# Mutating an antibody Fv against an anti-sigma factor antagonist

The target is an anti-sigma factor antagonist from Actinomycetes.

Target sequence: MSELTDPVIDPPGSLSIERADRSPAAVLALNGDLDLGTAPKLTAAVAETVAGKPPVLVLDLTGVDFLASAGLTVLLAACREAPEGTQVRIVASGRATLRPIQLTGLEQSLPLYRTLDEALAAE

Starting Fv, with heavy (HC) and light (LC) chains each numbered sequentially: VH: EVQLVQSGAEVKKPGSSVKVSCKASGYTFGYFDISWVRQAPGQGLEWMGEIITILGRAYYAQKFQGRVTITADESTSTAYMELSSLRSEDTAVYYCARAPYPGTPLDYWGQGTLVTVSS VL: NFMLTQPHSVSESPGKTVTISCTRSSGDIDDYLVQWYQQRPGSAPTTVIYRDSYRMSGVPDRFSGSIDSSSNSASLTISGLKTEDEADYYCQSLDDSLREAVFGGGTKLTVL

The two are predicted to dock like this:
Amino acid sequence: MSELTDPVIDPPGSLSIERADRSPAAVLALNGDLDLGTAPKLTAAVAETVAGKPPVLVLDLTGVDFLASAGLTVLLAACREAPEGTQVRIVASGRATLRPIQLTGLEQSLPLYRTLDEALAAE
Amino acid sequence: EVQLVQSGAEVKKPGSSVKVSCKASGYTFGYFDISWVRQAPGQGLEWMGEIITILGRAYYAQKFQGRVTITADESTSTAYMELSSLRSEDTAVYYCARAPYPGTPLDYWGQGTLVTVSS
Amino acid sequence: NFMLTQPHSVSESPGKTVTISCTRSSGDIDDYLVQWYQQRPGSAPTTVIYRDSYRMSGVPDRFSGSIDSSSNSASLTISGLKTEDEADYYCQSLDDSLREAVFGGGTKLTVL
């Protein structure tokens, strides 16, 4: 019970991020909840990864069970703030991820792919 | 501390419009959406619509389409709801509420704004 | 496009347990997250349960939410009832076809 100053709906969730080099892409595979409490972990992982200036960064949301608006904000920021020469691609096909993206109207604004293989094969 | 502070009560004539404000504080405004919910006297809760604050894009309940406009000003962390062509059945308390998830979980609620439409 | 049906009222004695049901008329309750709101007389609603079963910060652990897939319903259970629990309770879920939030009709809880 340590939420004395800013109680929020965002429960203590967990997010793990696994990094893989799939040259020319850097892949961040996310598992768990992407919400207010976990979004900073993704922000930090993206910043660390884009510092290496990979030609492609893939954010693989296949393992994400819950995607809150704070998570969507980080995804959008990753796309908008990617350094020149780094293309961001997002894998989302399940109800827990694609549905929130559709409900916000971001489906046409984010570079979405249904599978990691499709994201890696894209130009 | 998360707070949503709404503008004061209003008395309106039928056919006019009302614009209610909702000033958010205590959090990063673009991380959450804002929904508007109303409650007529003695009645239940009725969702009117929401704004996706980072995009400035609003979505409306079918019942209110064409009469309601929801906007947000990120620089002041304030959301607005304007309801036009008011009628007596629009008499209600209007709430704003913060949504951490698109499509409606609501976590913090404003104090409510009574709008009375009287002839 | 669907309704969430709640009993109009429930009552129970202090210290006892009450369960408030919320039945979805169409579509699978499992496909959409359910929230529960408490509204005391004269006050704005507050959120007590979200995402089916998670308690908001500050909500006592005697409040719990659950889903019963076989009856296509959600339940709010309040154990150890206290007089301050006397309030209206609303469930809420998503109408995906209309992209709208839908509230149940509300349940008045009386603690006798």
């Amino acid at each position: 019970m340590s939420e004395l100053t800013d109680p929020v709906i965002d429960p203590p969730g967990s997010l793990s991020i696994e990094r893989a080099d799939r040259s020319p892409a850097a892949v961040l595979a996310l598992n768990g909840d992407l919400d207010l409490g976990t979004a900073p972990k993704l922000t930090a992982a993206v910043a660390e990864t884009v510092a290496g200036k990979p030609p492609v960064l893939v954010l693989d949301l296949t393992g994400v069970d819950f995607l809150a608006s704070a998570g969507l904000t980080v995804l959008l920021a990753a796309c908008r703030e990617a350094p020149e020469g780094t293309q961001v691609r997002i894998v989302a096909s399940g109800r827990a991820t694609l549905r929130p993206i559709q409900l916000t109207g971001l489906e046409q604004s984010l570079p979405l792919y249904r599978t990691l293989d499709e994201a890696l094969a894209a130009e | 501390e998360v707070q949503l502070v709404q503008s004061g009560a209003e008395v309106k004539k039928p056919g006019s419009s009302v614009k209610v404000s909702c000033k958010a504080s205590g959090y990063t405004f673009g991380y959450f959406d804002i929904s508007w919910v109303r409650q007529a006297p003695g009645q239940g809760l009725e969702w009117m619509g929401e704004i996706i604050t980072i995009l400035g894009r609003a979505y409306y309940a079918q019942k209110f389409q064409g009469r309601v406009t929801i906007t947000a000003d990120e620089s002041t962390s304030t959301a607005y709801m304007e309801l036009s062509s008011l009628r007596s059945e629009d008499t209600a308390v209007y709430y704003c509420a913060r949504a951490p998830y698109p499509g409606t979980p609501l976590d913090y609620w404003g104090q409510g704004t009574l709008v009375t439409v009287s002839s | 496009n669907f309704m969430l049906t709640q009993p109009h009222s429930v009552s129970e004695s202090p210290g006892k347990t009450v369960t408030i049901s919320c039945t979805r008329s169409s579509g699978d309750i499992d496909d959409y997250l359910v929230q529960w709101y408490q509204q005391r007389p004269g006050s704005a609603p507050t959120t007590v349960i979200y995402r089916d079963s998670y308690r908001m910060s500050g909500v006592p652990d005697r409040f719990s939410g659950s889903i019963d897939s076989s009856s296509n319903s959600a339940s709010l259970t309040i154990s150890g009832l206290k007089t301050e629990d006397e309030a209206d309770y609303y469930c809420q879920s998503l109408d995906d076809s209309l992209r709208e939030a839908v509230f149940g009709g509300g349940t008045k809880l009386t603690v006798l």

All structures and changes in binding described here are computational predictions, not experimental observations.

## 1. HC L55S

The mutation L55S, in HC CDR2, is predicted to be strongly deleterious. In the starting design, HC Leu55 rests against Leu106 on a target helix, pairing two hydrophobic side chains. With serine, the model cannot place the antibody reliably, so there are no new contacts to inspect. A small polar group is probably a poor partner for that leucine. The starting design remains the incumbent, the best design so far.

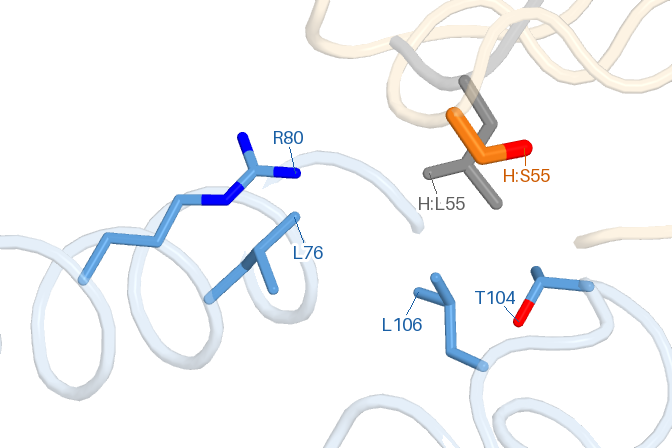
HC L55S, with the old side chain in gray, the new one in orange, and target Leu76, Arg80, Thr104 and Leu106 in blue. Each close-up shows one of several predicted models, with close polar atoms joined by dashes; the description keeps to bonds found in a majority of the models.

## 2. HC L55W

Predicted affinity is also much lower with HC L55W. No dependable arrangement of the complex emerges, and the mutation is discarded. Tryptophan is largely hydrophobic, so that property alone seems insufficient beside target Leu106. Its broad, rigid rings may not fit where a medium-sized aliphatic side chain does.

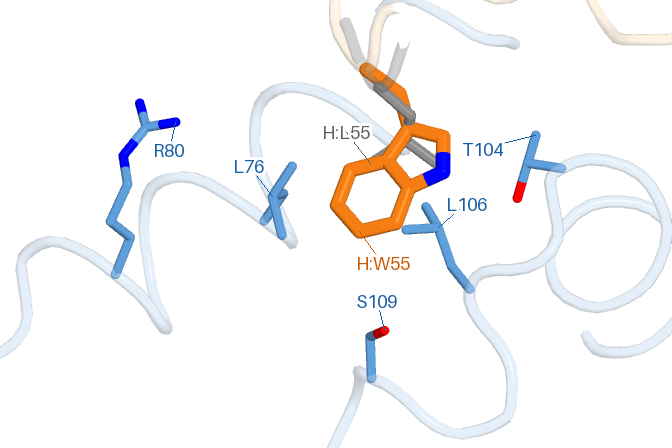
HC L55W among target Leu76, Arg80, Thr104, Leu106 and Ser109.

## 3. HC P102F

This candidate carries P102F in HC CDR3, and its predicted affinity falls far below the incumbent's. HC Pro102 nestles among the target's helical residues Leu72, Pro100, Leu103 and Thr104, whereas the phenylalanine variant has no trustworthy modelled position. Proline is compact and restricts the backbone, so replacing it could both crowd the site and loosen the loop. The proline stays.

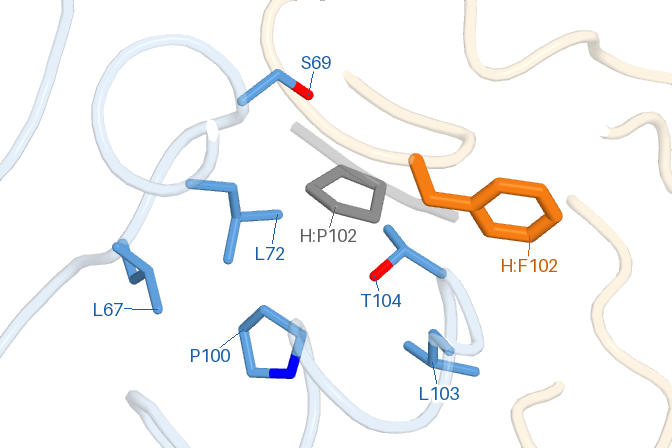
HC P102F with target Leu67, Ser69, Leu72, Pro100, Leu103 and Thr104.

## 4. LC Y32N

In LC CDR1, Y32N is predicted to be beneficial. The tyrosine lies against target Arg95, while the asparagine instead forms a hydrogen bond to target Arg99. A small amide that accepts hydrogen bonds plausibly suits this pair of arginines better than an aromatic ring.

Elsewhere, LC Tyr50 loses contact with target Pro11, and LC Arg51 loses its salt bridge to target Asp33. Despite these losses, the candidate becomes the incumbent.

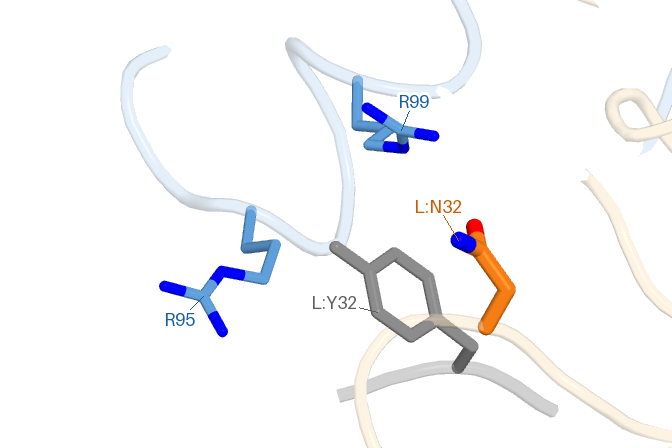
LC Y32N beside target Arg95 and Arg99.

## 5. HC Y31H, HC Y101K and LC Y50W

Combining Y31H in HC CDR1, Y101K in HC CDR3 and Y50W in the LC framework gives much lower predicted affinity. HC His31 keeps the tyrosine's contacts with target Leu36 and Ala70, including the backbone hydrogen bond to the latter, but no longer reaches target Thr73. The neighboring HC Gly30 also loses its backbone hydrogen bond to that threonine.

HC Lys101 still touches target Phe66 and Ala68, although it brings a charge to a nonpolar patch. LC Trp50 exchanges target Ile9 for Pro11 and Phe66. New contacts join LC Leu33 to target Phe66 and LC Asp96 to target Arg99, and the LC Arg51 salt bridge returns.

The losses at target Thr73 or the missing ring at HC 101 may outweigh these gains, but the effects cannot be separated. None of the mutations is kept.

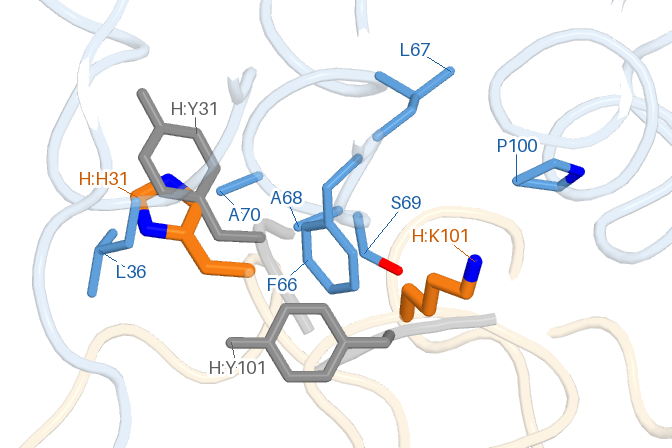
HC Y31H and HC Y101K with target Leu36, Phe66, Ala68 and Ala70 among the residues drawn.

## 6. HC Y31D, HC P100G and LC L94F

Together, HC Y31D, HC P100G and LC L94F are predicted to be highly deleterious. In the incumbent, HC Tyr31 covers target Leu36, Ala70 and Thr73. From the two CDR3 loops, HC Pro100 hydrogen-bonds through its backbone to target Ser69, and LC Leu94 meets target Leu103.

The mutant complex is too uncertain to interpret. Aspartate would put a charge on a mostly nonpolar surface, and glycine could relax a backbone that proline holds in place, but no single mutation can be blamed. The incumbent stands.

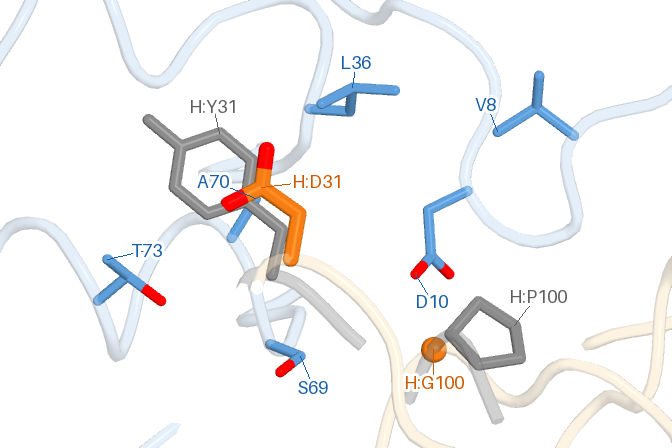
HC Y31D and HC P100G near target Val8, Asp10, Leu36, Ser69, Ala70 and Thr73.

## 7. HC G30N, HC L55I and LC L94F

Predicted affinity is higher when HC G30N, HC L55I and LC L94F are made together. Each position keeps its partner: the backbone of HC Asn30 bonds to target Thr73, HC Ile55 sits against target Leu106, and LC Phe94 against target Leu103. Unlike serine or tryptophan, isoleucine preserves leucine's size and aliphatic character, which may be why it is accommodated.

LC Asn32 adds a hydrogen bond to target Arg95, HC Asp107 reaches target Ile9, and LC Tyr50 regains target Pro11, while HC Tyr101 leaves target Ala68. Credit belongs to the set, and all three mutations enter the incumbent. The presence of LC L94F here suggests that it was not the sole cause of candidate 6's decline.

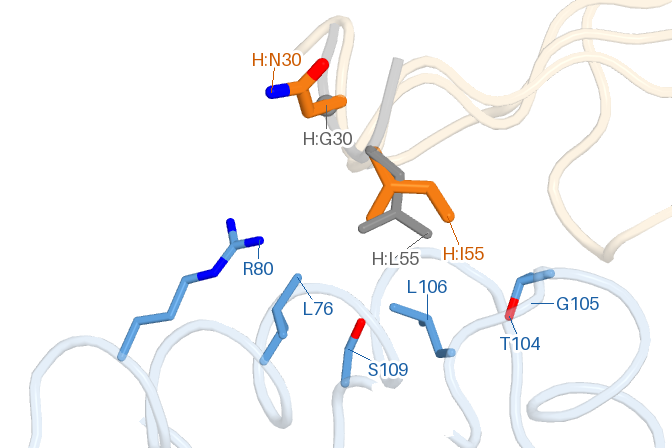
HC L55I and HC G30N with target Leu76, Arg80, Thr104, Gly105, Leu106 and Ser109.

## 8. HC Y59M and LC D96E

The pairing of Y59M in HC CDR2 with D96E in LC CDR3 is predicted to be severely deleterious. HC Tyr59 leans on target Thr104 and hydrogen-bonds to the target backbone at Thr104 and Gly105. LC Asp96 forms salt bridges with target Arg95 and Arg99.

The model settles on no reliable structure for this candidate. Methionine lacks tyrosine's ring and hydroxyl, while glutamate keeps the charge but holds it farther out. Either change could be responsible, and both are dropped.

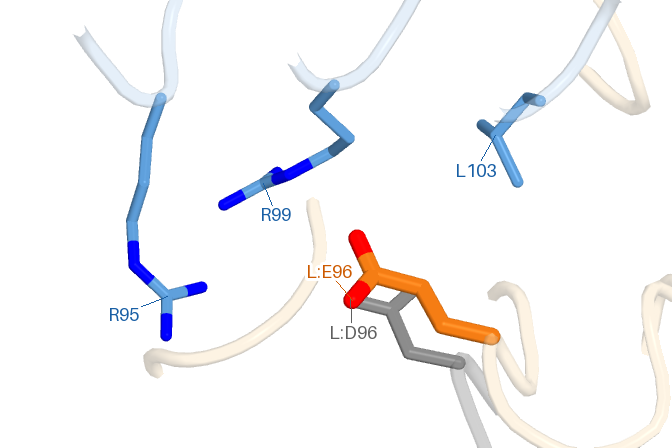
LC D96E beside target Arg95, Arg99 and Leu103.

## 9. LC R99W

With R99W in LC CDR3, predicted affinity is far lower. LC Arg99 lies along target Leu103 and donates a hydrogen bond to its backbone. Tryptophan's contacts cannot be assigned with confidence, but its stiff rings may be unable to do both jobs. Arginine is retained.

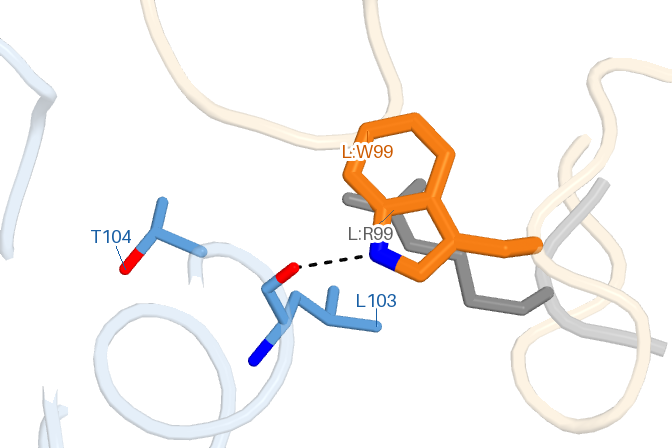
LC R99W next to target Leu103 and Thr104.

## 10. LC R51N

A large deleterious effect is predicted for R51N in LC CDR2. LC Arg51 rests on target Phe66, whereas asparagine makes no persistent contact. HC Tyr101 also shifts from target Leu67 to Ala68, and LC Asn32 loses its bond to target Arg95. The incumbent already lacks the salt bridge to target Asp33, so the arginine's value probably lies in reaching the aromatic ring. The mutation is rejected.

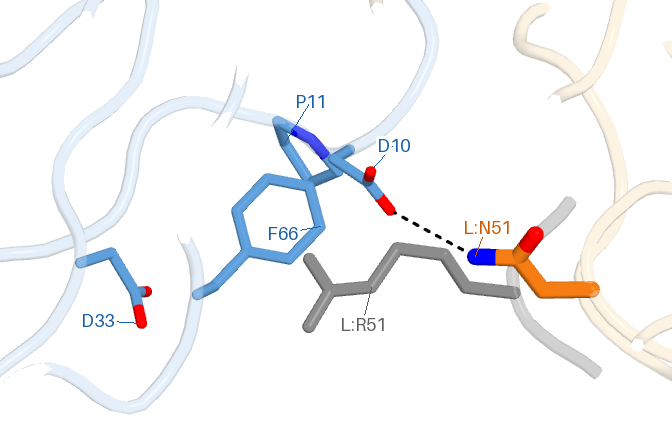
LC R51N with target Asp10, Pro11, Asp33 and Phe66.

## 11. LC R99T

The LC R99T candidate has much lower predicted affinity than the incumbent. Its binding geometry is unresolved, and it is set aside. Threonine can donate a hydrogen bond, but is probably too short to reach the backbone of target Leu103 or cover its side chain as arginine does.

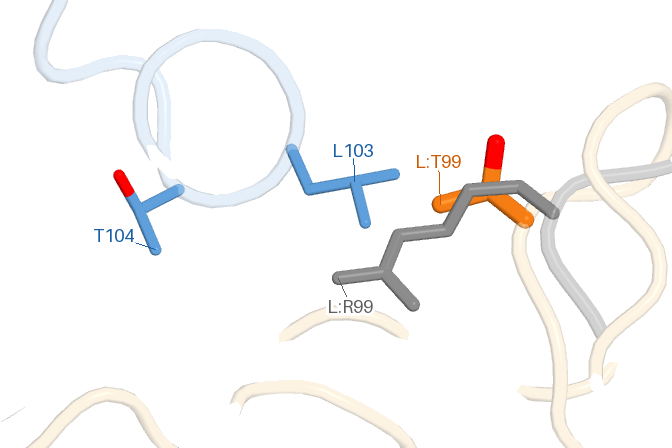
LC R99T alongside target Leu103 and Thr104.

## 12. LC R99Y

LC R99Y is likewise predicted to be strongly deleterious. Tyrosine offers both length and a donor group, yet again no convincing complex results, and the incumbent is unchanged. Taken with tryptophan and threonine, this suggests that the site at target Leu103 favors arginine's combination of reach, flexibility and a charged, hydrogen-bonding tip.

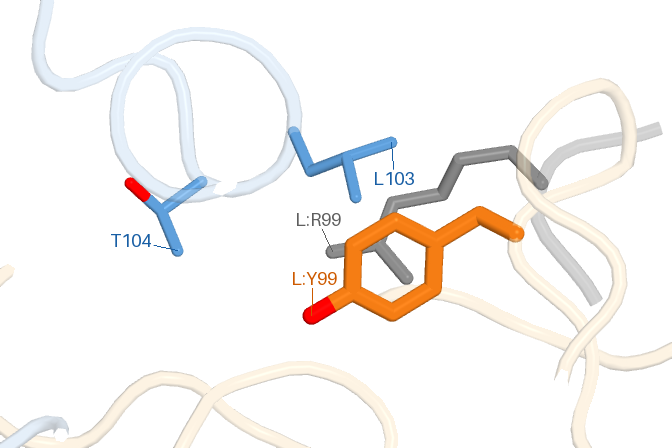
LC R99Y shown with target Leu103 and Thr104.

## 13. HC P102L, HC P105L and LC R51M

Introducing HC P102L, HC P105L and LC R51M lowers predicted affinity sharply. In the incumbent, HC Pro102 fits against target Pro100, Leu103 and Thr104, HC Pro105 touches target Ile9, and LC Arg51 meets target Phe66. The replacements cannot be positioned with any certainty. Candidates 3 and 10 make HC 102 and LC 51 plausible sources of the loss, though neither tests these substitutions. All three are discarded.

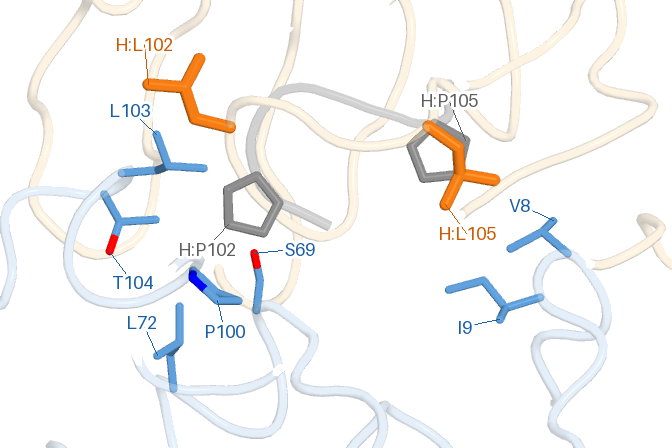
HC P102L and HC P105L with target Val8, Ile9, Ser69, Leu72, Pro100, Leu103 and Thr104.

## 14. HC P105N and HC Y108L

Two mutations in HC CDR3, P105N and Y108L, are jointly predicted to be beneficial. HC Pro105 touches target Ile9, and HC Tyr108 contacts target Pro7 and hydrogen-bonds to its backbone. Neither replacement engages the target consistently.

Meanwhile, HC Ile54 gains contacts with target Leu72 and Leu106, and HC Tyr101 recovers target Ala68. Releasing the target's N-terminal segment may let the antibody settle better on the central hydrophobic surface, although neither mutation is tested alone. Both are kept.

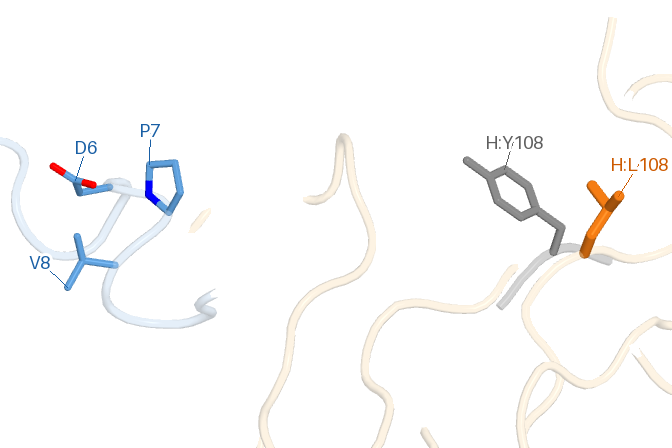
HC Y108L near target Asp6, Pro7 and Val8.

## The final design and what the predictions favor

Candidate 14 is the best overall, with a confidently modelled interface and much higher predicted affinity than the start. It carries HC G30N, L55I, P105N and Y108L, together with LC Y32N and L94F.

Final sequence: VH: EVQLVQSGAEVKKPGSSVKVSCKASGYTFNYFDISWVRQAPGQGLEWMGEIITIIGRAYYAQKFQGRVTITADESTSTAYMELSSLRSEDTAVYYCARAPYPGTNLDLWGQGTLVTVSS VL: NFMLTQPHSVSESPGKTVTISCTRSSGDIDDNLVQWYQQRPGSAPTTVIYRDSYRMSGVPDRFSGSIDSSSNSASLTISGLKTEDEADYYCQSFDDSLREAVFGGGTKLTVL

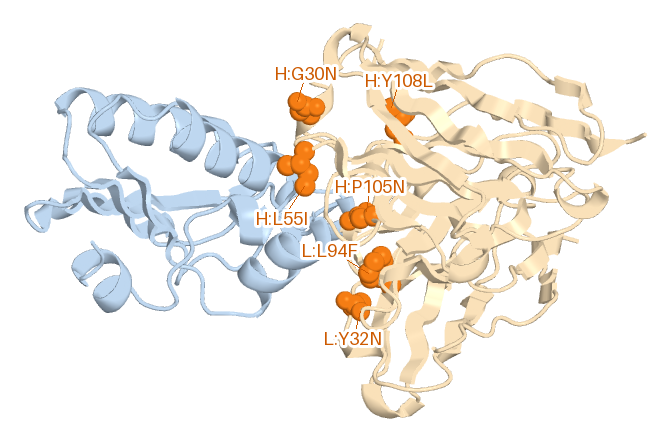
The final complex, with the target in pale blue, the antibody in pale orange and side chains that differ from the start as orange spheres.

On the target's helical surface, the predictions favor closely fitted nonpolar side chains: proline at HC 102, medium-sized aliphatic residues at HC 54 and 55, and a hydrophobic residue at LC 94. LC Arg99 and HC Tyr59 add hydrogen bonds to the target backbone, with the clearer evidence for the arginine.

Target Arg95 and Arg99 appear best served by short polar or acidic partners, LC Asn32 and LC Asp96. Target Phe66 is met by LC Arg51 and HC Tyr101, while HC Tyr31 and the backbone at HC 30 and 100 hold the region around target Ser69, Ala70 and Thr73. These HC positions are tested only in combinations.

The predictions argue against tiny polar or bulky aromatic residues at HC 55, enlarging HC Pro102, and replacing LC Arg51 or LC Arg99. Contacts with the target's N-terminal segment, by contrast, appear dispensable.